Target, a cupin domain-containing protein from Oscillospiraceae: MTLMCIPVGGDIGVEIHPDTDQCIRVEAGRAIVRMGACKDKLEHCHQLAAGDTVFVPCGTWHNICNVGSSPLKLSSIYVPPHHPRGTIHRTKAEAERAEH

Starting antibody Fv: VH: EVQLVESGGGLVQPGGSLRLSCEASEIIEDGKSMNWVRQAPGKGLEWVSIITASGYTFYADSVKGRFTISRDNSKNTMYLQMNSLRAEDTAVYYCARPGYGVPFAFWGQGTLVTVSS VL: QSVLTQPPSVSAAPGQKVTISCSGSSSNIGRHSVSWYQQLPGTAPKLLIYDNNKRPSGIPDRFSGSKSGTSATLGITGLQTGDEADYYCGTDDRYSVGEVFGGGTKLTVL

Structure prediction before any mutation:
């Protein structure tokens, strides 16, 4: 399970997990999750509030944006785990460095 | 510093339409959402609508289906098209946006919309 | 009725301290950060406090915020006549598509 905090006006950045599914739960805040088959064309959009969960299938490009007025707190579970146990994504830049 | 200036308010009859504009005085950082918040005379603040940097839109239930928010990034301008106006839409309309990590950090001075026969 | 409840008015003398409460529920204040806005007469709202207790640049430290459970509090010390304004709390809510605001508190400095 991975925990993240996205500041107001921030996002995690566009990413993809080719070998894992991801279940994302909003613990606090309001988010937009965008998903698509192409990195530059995230056609599907879902608004999430605290307590909501979205499933991101493997091989799906996605981004998560904070559209609320408070820090967006997320928890996510991979099947199988994408990152080593206890990994935390804190910022878009930090997450992007970890993937490269 | 970013300044936001609303325009397009005025007097309109019920059932009429108005288009509000919100222009930024400086180039707005890409990736920021923009909002409309309104305040009826003598009343509190009410969130109306948001448009994200990528163009996704959401609305308060009270305006859904009647109002359309849009933006033109080449002009640093956000719009609110208000159709089928009702007396309860009478308010000062503010544009507002977050800063990084700071909610509703920037507000315009507002534009008055009066819906009256 | 606002989702967030504030007293309609508060008053105190110059130099005194005042607190303004904001009561909500587990769907808003209980899970989310609270912000506070000052609206001077005839002007747009201005952000005073965000993330429960943080001040934006330019806001003096005599303005403070706190949150406990489903309630939030704005504190103002060293009251000045220029502090007469309406004050609004705001936060996210599970059941609202956007920001929810309190009904506002009118501060009078006597």
């Amino acid at each position: 399970m991975t925990l993240m905090c996205i500041p107001v006006g921030g996002d995690i950045g566009v990413e993809i997990h080719p070998d894992t599914d991801q279940c994302i739960r909003v613990e606090a805040g309001r988010a937009i999750v965008r998903m698509g088959a192409c990195k530059d064309k995230l056609e599907h959009c879902h608004q999430l509030a605290a307590g909501d969960t979205v499933f991101v299938p493997c091989g799906t490009w996605h981004n998560i944006c904070n559209v609320g007025s408070s820090p967006l707190k997320l928890s996510s579970i991979y099947v199988p785990p994408h990152h080593p146990r206890g990994t935390i994504h804190r910022t878009k830049a930090e997450a992007e460095r970890a993937e490269h | 510093e970013v300044q936001l200036v609303e325009s397009g308010g005025g007097l309109v009859q019920p059932g009429g339409s108005l288009r509000l504009s919100c222009e930024a005085s400086e180039i707005i950082e890409d990736g920021k959402s923009m909002n409309w918040v309104r305040q009826a005379p003598g009343k509190g603040l009410e969130w109306v609508s948001i448009i994200t940097a990528s163009g996704y839109t959401f609305y308060a239930d009270s305006v859904k289906g009647r109002f359309t928010i849009s933006r033109d990034n080449s002009k640093n301008t956000m719009y609110l098209q208000m159709n089928s106006l009702r007396a309860e839409d009478t308010a000062v309309y503010y544009c507002a946006r977050p800063g990084y990590g700071v909610p509703f950090a920037f507000w315009g001075q507002g534009t008055l919309v009066t819906v009256s026969s | 009725q606002s989702v967030l409840t504030q007293p309609p008015s508060v008053s105190a003398a110059p130099g005194q301290k005042v607190t303004i409460s904001c009561s909500g529920s587990s769907s808003n204040i209980g899970r989310h950060s609270v912000s506070w806005y000052q609206q001077l007469p005839g002007t747009a709202p201005k952000l005073l406090i965000y993330d429960n207790n943080k001040r934006p640049s330019g806001i003096p430290d005599r303005f403070s915020g706190s949150k406990s459970g489903t309630s939030a509090t704005l504190g103002i010390t060293g009251l000045q006549t220029g502090d007469e304004a309406d004050y609004y709390c705001g936060t996210d809510d599970r059941y609202s598509v956007g920001e929810v605001f309190g009904g506002g508190t009118k501060l009078t400095v006597l």

The site spans target loops at Pro7–Asp11 and Val67–Pro71, strands bearing Arg30, Ile32, Arg34, Asn63 and Cys65, and the Gln47–Asp52 stretch. Binder residues carry H: (heavy) or L: (light), numbered sequentially along each chain; target residues have no prefix. All structures and binding effects here are computed, not measured.

## Step 1

A quick pass on H:K32R + L:R94G predicts weaker binding. L:Arg94 forms a salt bridge with Asp52 and hydrogen-bonds to the Ala50 backbone, whereas H:Lys32 only grazes Gly9. The variant has no reliable pose, so blaming glycine's missing side chain is only an inference.

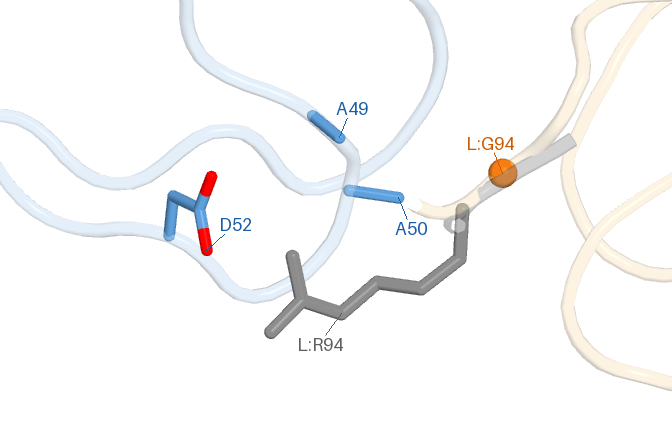
L:R94G overlaid on the earlier pose near Ala49, Ala50 and Asp52, with the old side chain gray, the new orange and target residues blue. These views use one predicted model apiece and draw its polar contacts as dashes; the text counts only contacts that most of the models share.

## Step 2

H:F58Y + H:V102A + L:V97I is predicted to be strongly affinity-enhancing. L:Ile97 trades valine's backbone bond to Arg30 for packing against Ile32, Gln47 and Val67, a largely nonpolar patch suited to its extra carbon. H:Tyr58 keeps Ile32, leaves Gln47 and hydrogen-bonds to Arg34; H:Ala102 stays marginal. The pose also shifts, pairing the H:Ser33 and Gly9 backbones, so credit is shared. This becomes the working design.

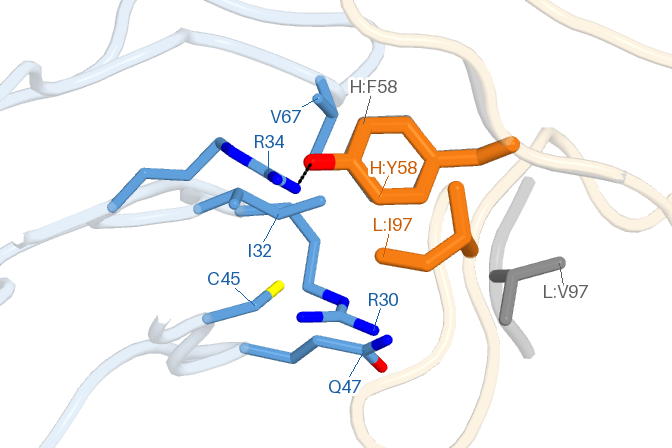
L:V97I and H:F58Y near Ile32, Arg34, Gln47 and Val67, with the old binder overlaid on the new pose.

## Step 3

With H:S54R + L:S33L, the interface is likely far worse than the working design's. H:Ser54 hydrogen-bonds to Asp11 and Asn63, and L:Ser33 sits at the edge of Ser69 and Ser70. Either larger replacement could crowd the target, but no dependable pose emerges to check.

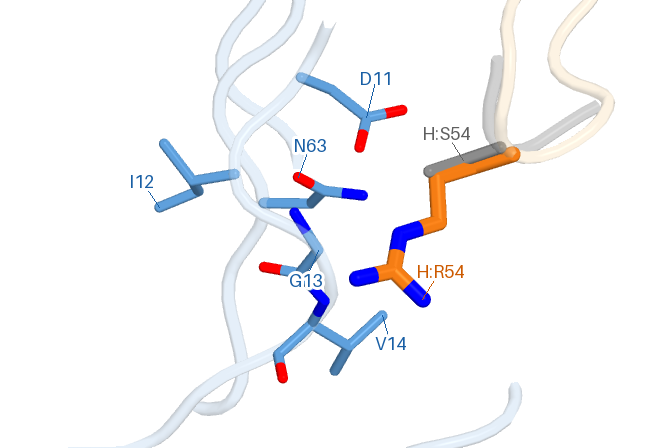
H:S54R overlaid on the earlier pose beside Asp11 and Asn63.

## Step 4

Trying H:G31E + H:G101E raises modelled binding. H:Glu101 rests against Pro71, which glycine only brushed, while H:Glu31 remains peripheral. H:Lys32 and H:Tyr100 gain hydrogen bonds to the Val8 backbone. Neither glutamate forms a salt bridge, so packing and better loop placement seem likelier causes. Both swaps join the working design.

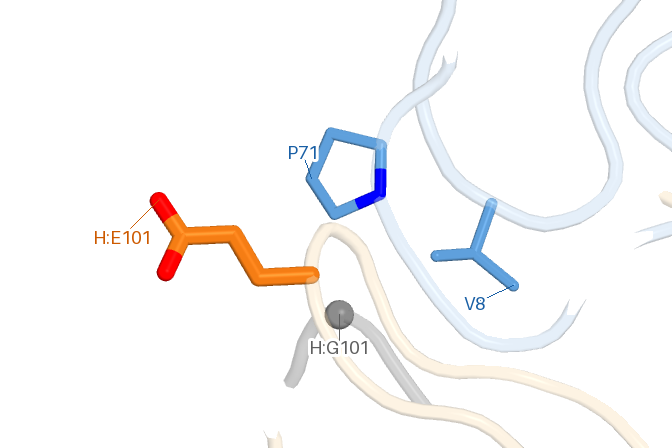
H:G101E with Val8 and Pro71.

## Step 5

On this prediction, H:S33T + L:R94Q would make binding much weaker. H:Thr33 preserves serine's Gly9 contacts. L:Gln94 still lies against Ala49 but, being neutral, loses the Asp52 salt bridge, along with the backbone bond to Arg30. That is the likelier cost, though H:Ser54 also loses two hydrogen bonds.

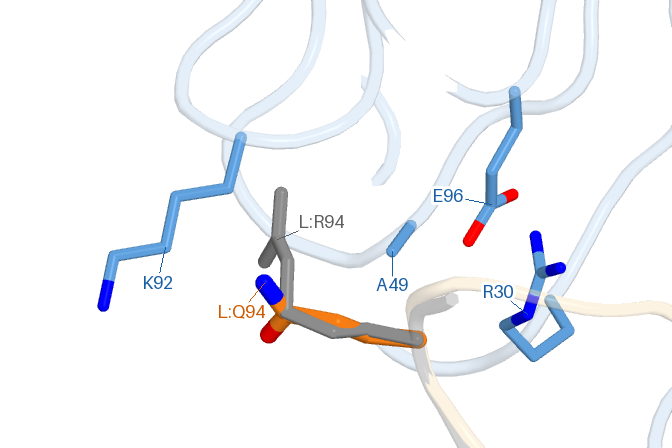
L:R94Q near Arg30 and Ala49, with the old binder overlaid on the new pose.

## Step 6

H:Y100Q + L:R94F + L:S96N is likely detrimental to binding. L:Phe94 keeps the Ala49 packing but neither arginine's salt bridge nor its Arg30 bond. H:Gln100 retains the Val8 backbone bond and gives up Pro7, while L:Asn96 bonds to Arg30 as serine does. Asp52 again lacks its partner.

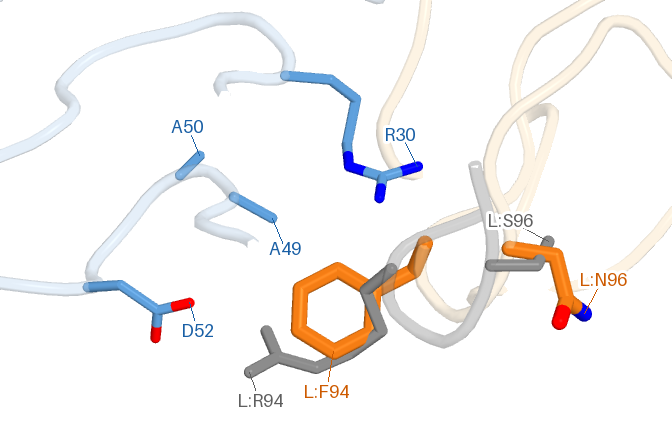
L:R94F and L:S96N with Arg30, Ala49, Ala50 and Asp52.

## Step 7

At first look, H:Y100T + H:E101Y + L:D93P seems to hurt predicted binding. H:Thr100 loses Pro7, and H:Tyr101 only skims Pro71. L:Pro93 loses the backbone bond to Arg30, and neighbouring L:Arg94 releases Ala49 and Asp52, perhaps because proline reshapes the loop.

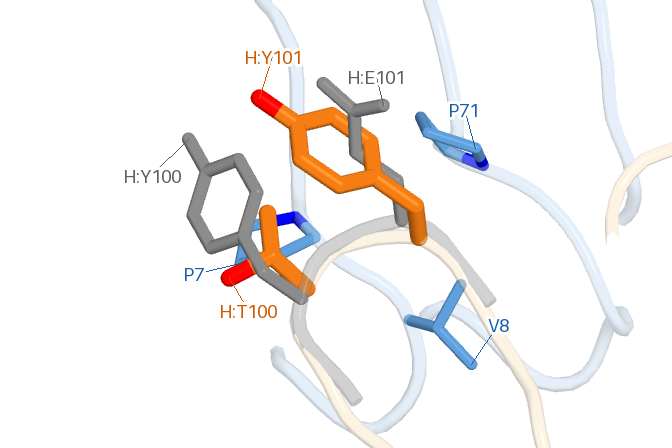
H:Y100T and H:E101Y with Pro7, Val8 and Pro71.

## Step 8

H:G99N + H:E101S + L:Y95E is modelled as roughly affinity-neutral. H:Asn99 and L:Glu95 stay as peripheral as their predecessors. H:Ser101 gives up the Pro71 packing and H:Lys32 its Val8 bond, so neither contact looks essential here. The working design stands.

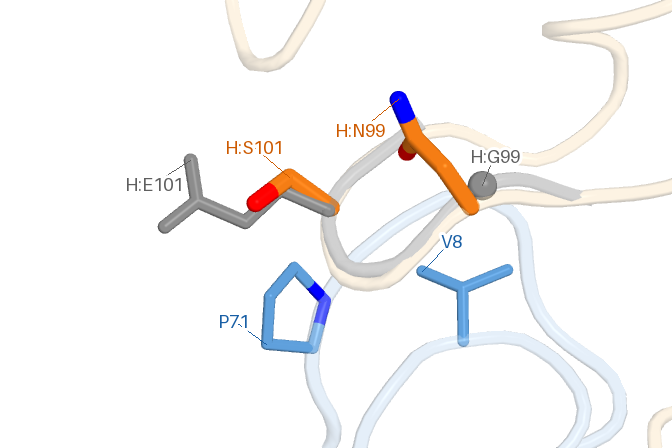
H:E101S and H:G99N with Val8 and Pro71.

## Step 9

The interface of H:S33A + H:Y56W + L:E99L is likely worse than the working design's. H:Trp56 adds Ile32 to tyrosine's packing on Arg34, Asn63 and Cys65, but drops the Asn63 hydrogen bond. H:Ala33 keeps Gly9, and L:Leu99 stays marginal. Bonds from H:Lys32 to Val8 and H:Ser54 to Asp11 also go, leaving no single culprit.

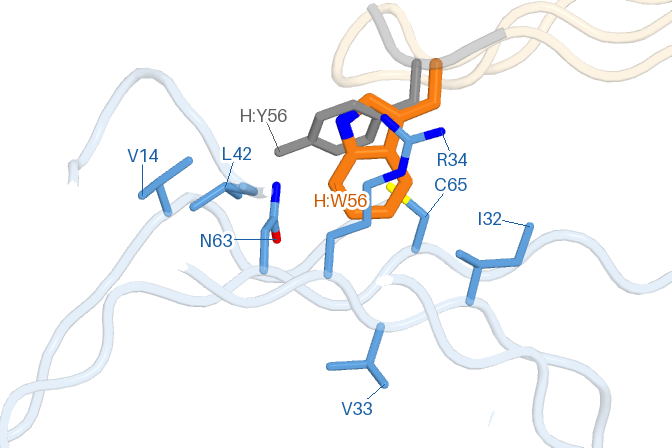
H:Y56W among Ile32, Arg34, Asn63 and Cys65.

## Step 10

With H:S33T + H:Y56W + L:R31E, binding rises, per the model. The broad H:Trp56 ring again reaches Ile32, and H:Thr33 holds Gly9. L:Glu31 gives up arginine's bond to the Ala50 backbone, which L:Arg94 picks up, and H:Ile50 now meets Val67. Removing a positive charge near Arg30 may also help. All three are carried forward, and threonine's presence here strengthens the case against L:R94Q in step 5.

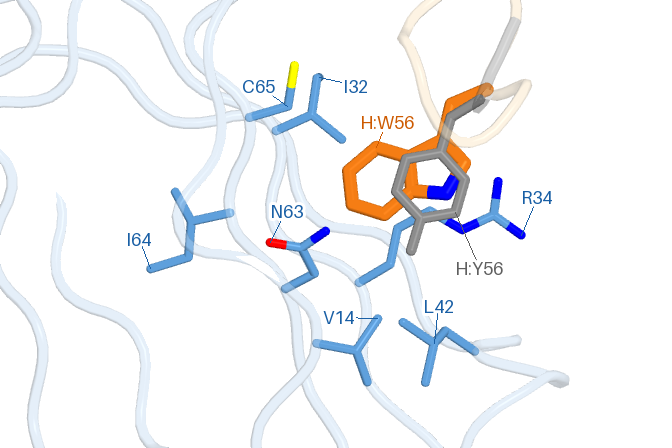
H:Y56W with Ile32, Arg34, Leu42, Asn63 and Cys65.

## Step 11

H:K32L + H:P103G would, on this prediction, weaken binding sharply. H:Leu32 has no amine to donate to the Val8 backbone and also leaves Gly9. H:Gly103 exchanges proline's packing on Ser69 for a backbone bond, possibly loosening the loop. H:Thr33 and H:Tyr100 lose their backbone pairing with Gly9 and Val8, and H:Glu101 leaves Pro71.

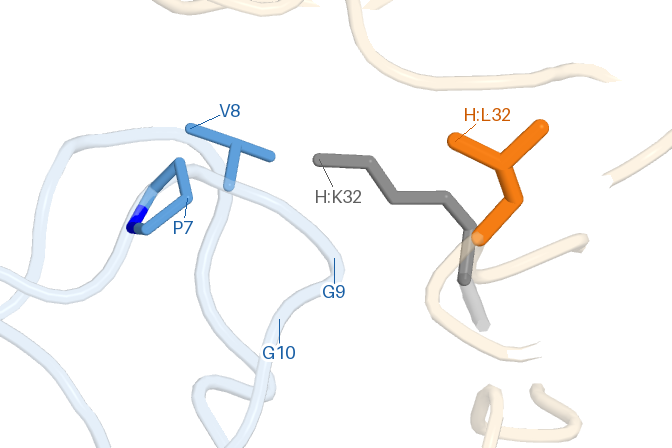
H:K32L beside Pro7, Val8, Gly9 and Gly10.

## Step 12

Relative to the working design, H:P98L + H:Y100F + H:E101S is likely detrimental to binding. All three new residues merely graze Val8, forfeiting proline's packing there, tyrosine's backbone bond and glutamate's Pro71 contact. H:Lys32 detaches too. Since H:E101S is tolerated in step 8, suspicion falls more on the other two.

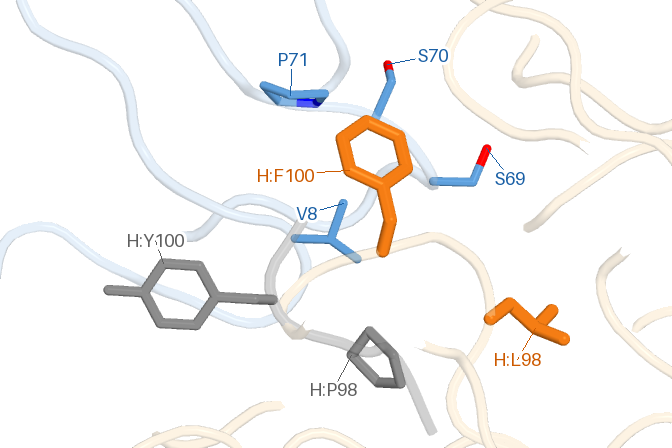
H:Y100F and H:P98L near Val8, Ser69 and Pro71, with the old binder overlaid on the new pose.

## Step 13

A quick pass on H:Y100K + H:P103G + L:S33G suggests a large loss of predicted binding. H:Lys100 loses the Val8 bond, and L:Gly33 remains marginal. As in step 11, H:Gly103 bonds to Ser69 instead of packing against it, and H:Glu101 leaves Pro71. The repetition hints that glycine is too small or flexible here.

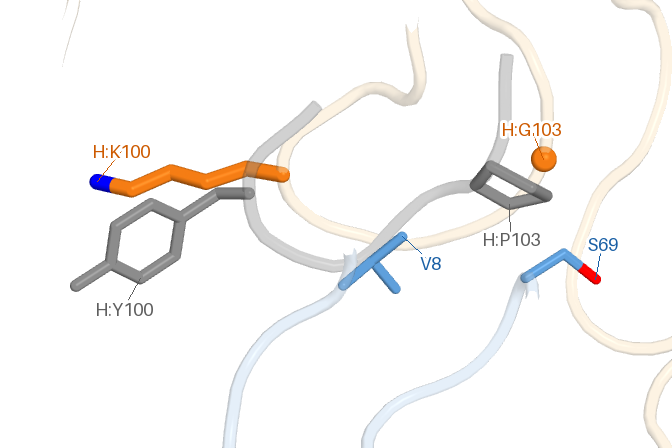
H:P103G and H:Y100K with Val8 and Ser69.

## Step 14

H:Y100K + L:Y95N + L:E99L comes out about affinity-neutral in the model. H:Lys100 again loses the Val8 bond, while L:Asn95 and L:Leu99 stay on the fringes of Arg30 and Ser69. This tolerance points step 13's drop toward its glycines, and step 9's tentatively toward H:S33A. Nothing is carried forward.

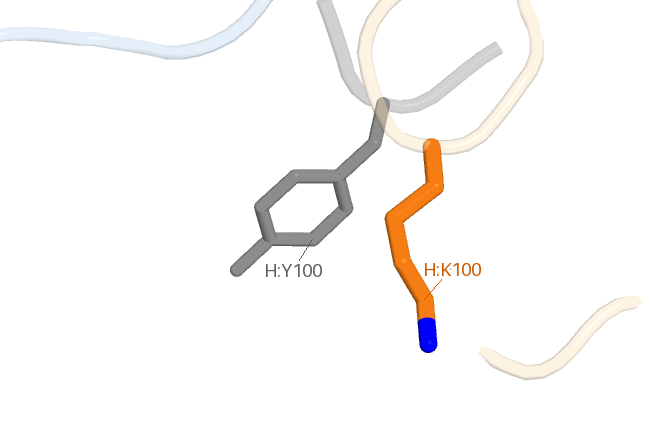
H:Y100K, with no target residue near enough to draw.

## Step 15

For H:T52M + H:P98V + L:S96P, the interface is likely much worse than the working design's. The longer H:Met52 leaves Cys65 for Gly9 and Val67, while H:Val98 and L:Pro96 keep their predecessors' contacts. H:Lys32 detaches and H:Thr33 loses its backbone pairing with Gly9. Methionine may be intruding, though step 12 shows the same losses when H:Pro98 is replaced.

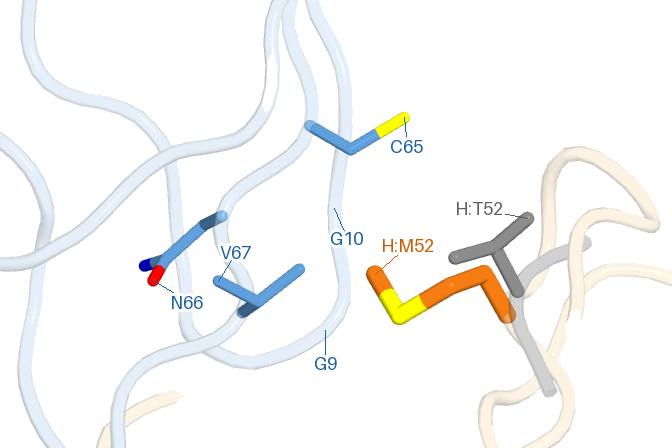
H:T52M among Gly9, Cys65 and Val67.

## Step 16

Trying H:G99K + H:P103L leaves modelled binding about steady. H:Lys99 makes no lasting contact. H:Leu103 covers both Ser69 and Val8, perhaps offsetting the Val8 contacts that H:Pro98 and H:Tyr100 lose. A nonpolar side chain seems to serve here better than glycine. The working design is unchanged.

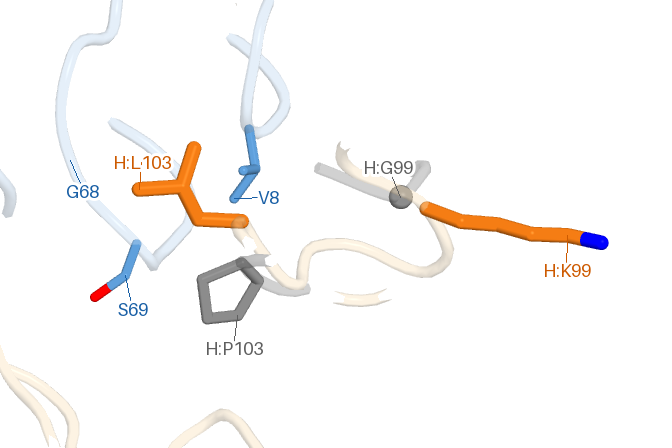
H:P103L and H:G99K with Val8, Gly68 and Ser69.

## Step 17

On this prediction, H:Y100A + L:E31K + L:D92P would make binding far weaker. L:Asp92 nestles against Gly68 and Ser69 and hydrogen-bonds to Ser69's backbone and side chain, a role proline's nonpolar ring is ill suited to. H:Ala100 removes an aromatic ring, and L:Lys31 reverses a peripheral charge. Without a trustworthy pose, the cause stays uncertain.

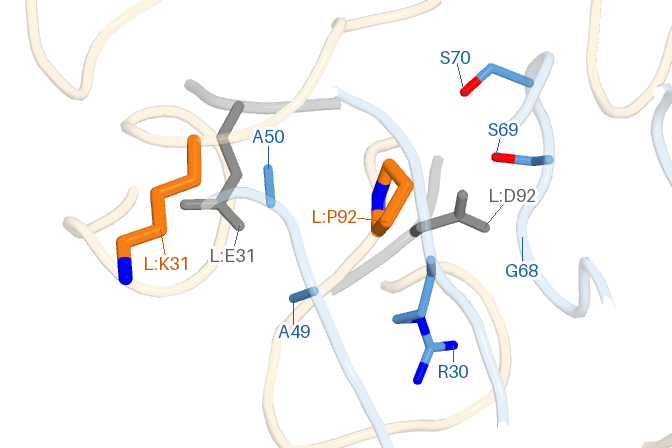
L:D92P and L:E31K overlaid on the earlier pose near Arg30, Ala50, Gly68 and Ser69.

## What the predictions favor

The best design, from step 10: VH: EVQLVESGGGLVQPGGSLRLSCEASEIIEDEKTMNWVRQAPGKGLEWVSIITASGWTYYADSVKGRFTISRDNSKNTMYLQMNSLRAEDTAVYYCARPGYEAPFAFWGQGTLVTVSS VL: QSVLTQPPSVSAAPGQKVTISCSGSSSNIGEHSVSWYQQLPGTAPKLLIYDNNKRPSGIPDRFSGSKSGTSATLGITGLQTGDEADYYCGTDDRYSIGEVFGGGTKLTVL

It combines the swaps of steps 2, 4 and 10 and is predicted to bind far better than the start, with a confidently modelled interface.

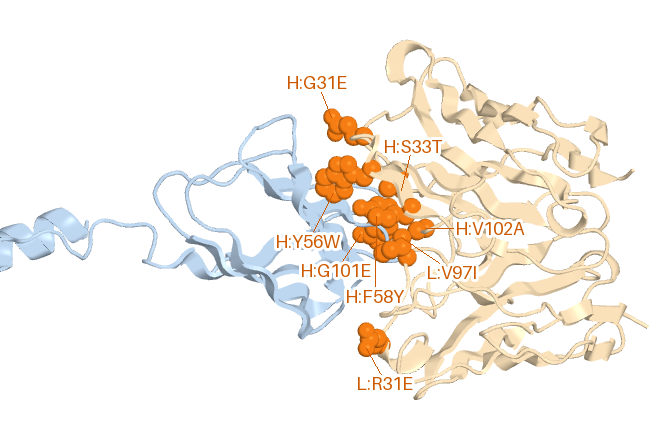
The final complex, target pale blue and binder pale orange, with side chains changed from the start as orange spheres.

Because swaps come in groups, each preference is an inference. On the patch around Ile32, Cys65 and Val67, the predictions favor aromatics at H:56 and H:58, isoleucine at L:97 and H:50, and compact threonine at H:52. The Val8–Gly9 backbone is best met by H:Lys32, threonine or serine at H:33, and H:Pro98. Asp52 calls for L:Arg94, with the surrounding loop's backbone bonded to Arg30. Ser69 suits L:Asp92 for hydrogen bonding and proline or leucine at H:103 for packing.

H:99, H:100, H:101, L:95 and L:99 tolerate some substitutions. The predictions disfavor removing the charge at L:94, glycine at H:103, proline at L:92 or L:93 and, less certainly, long side chains at H:52 or H:54.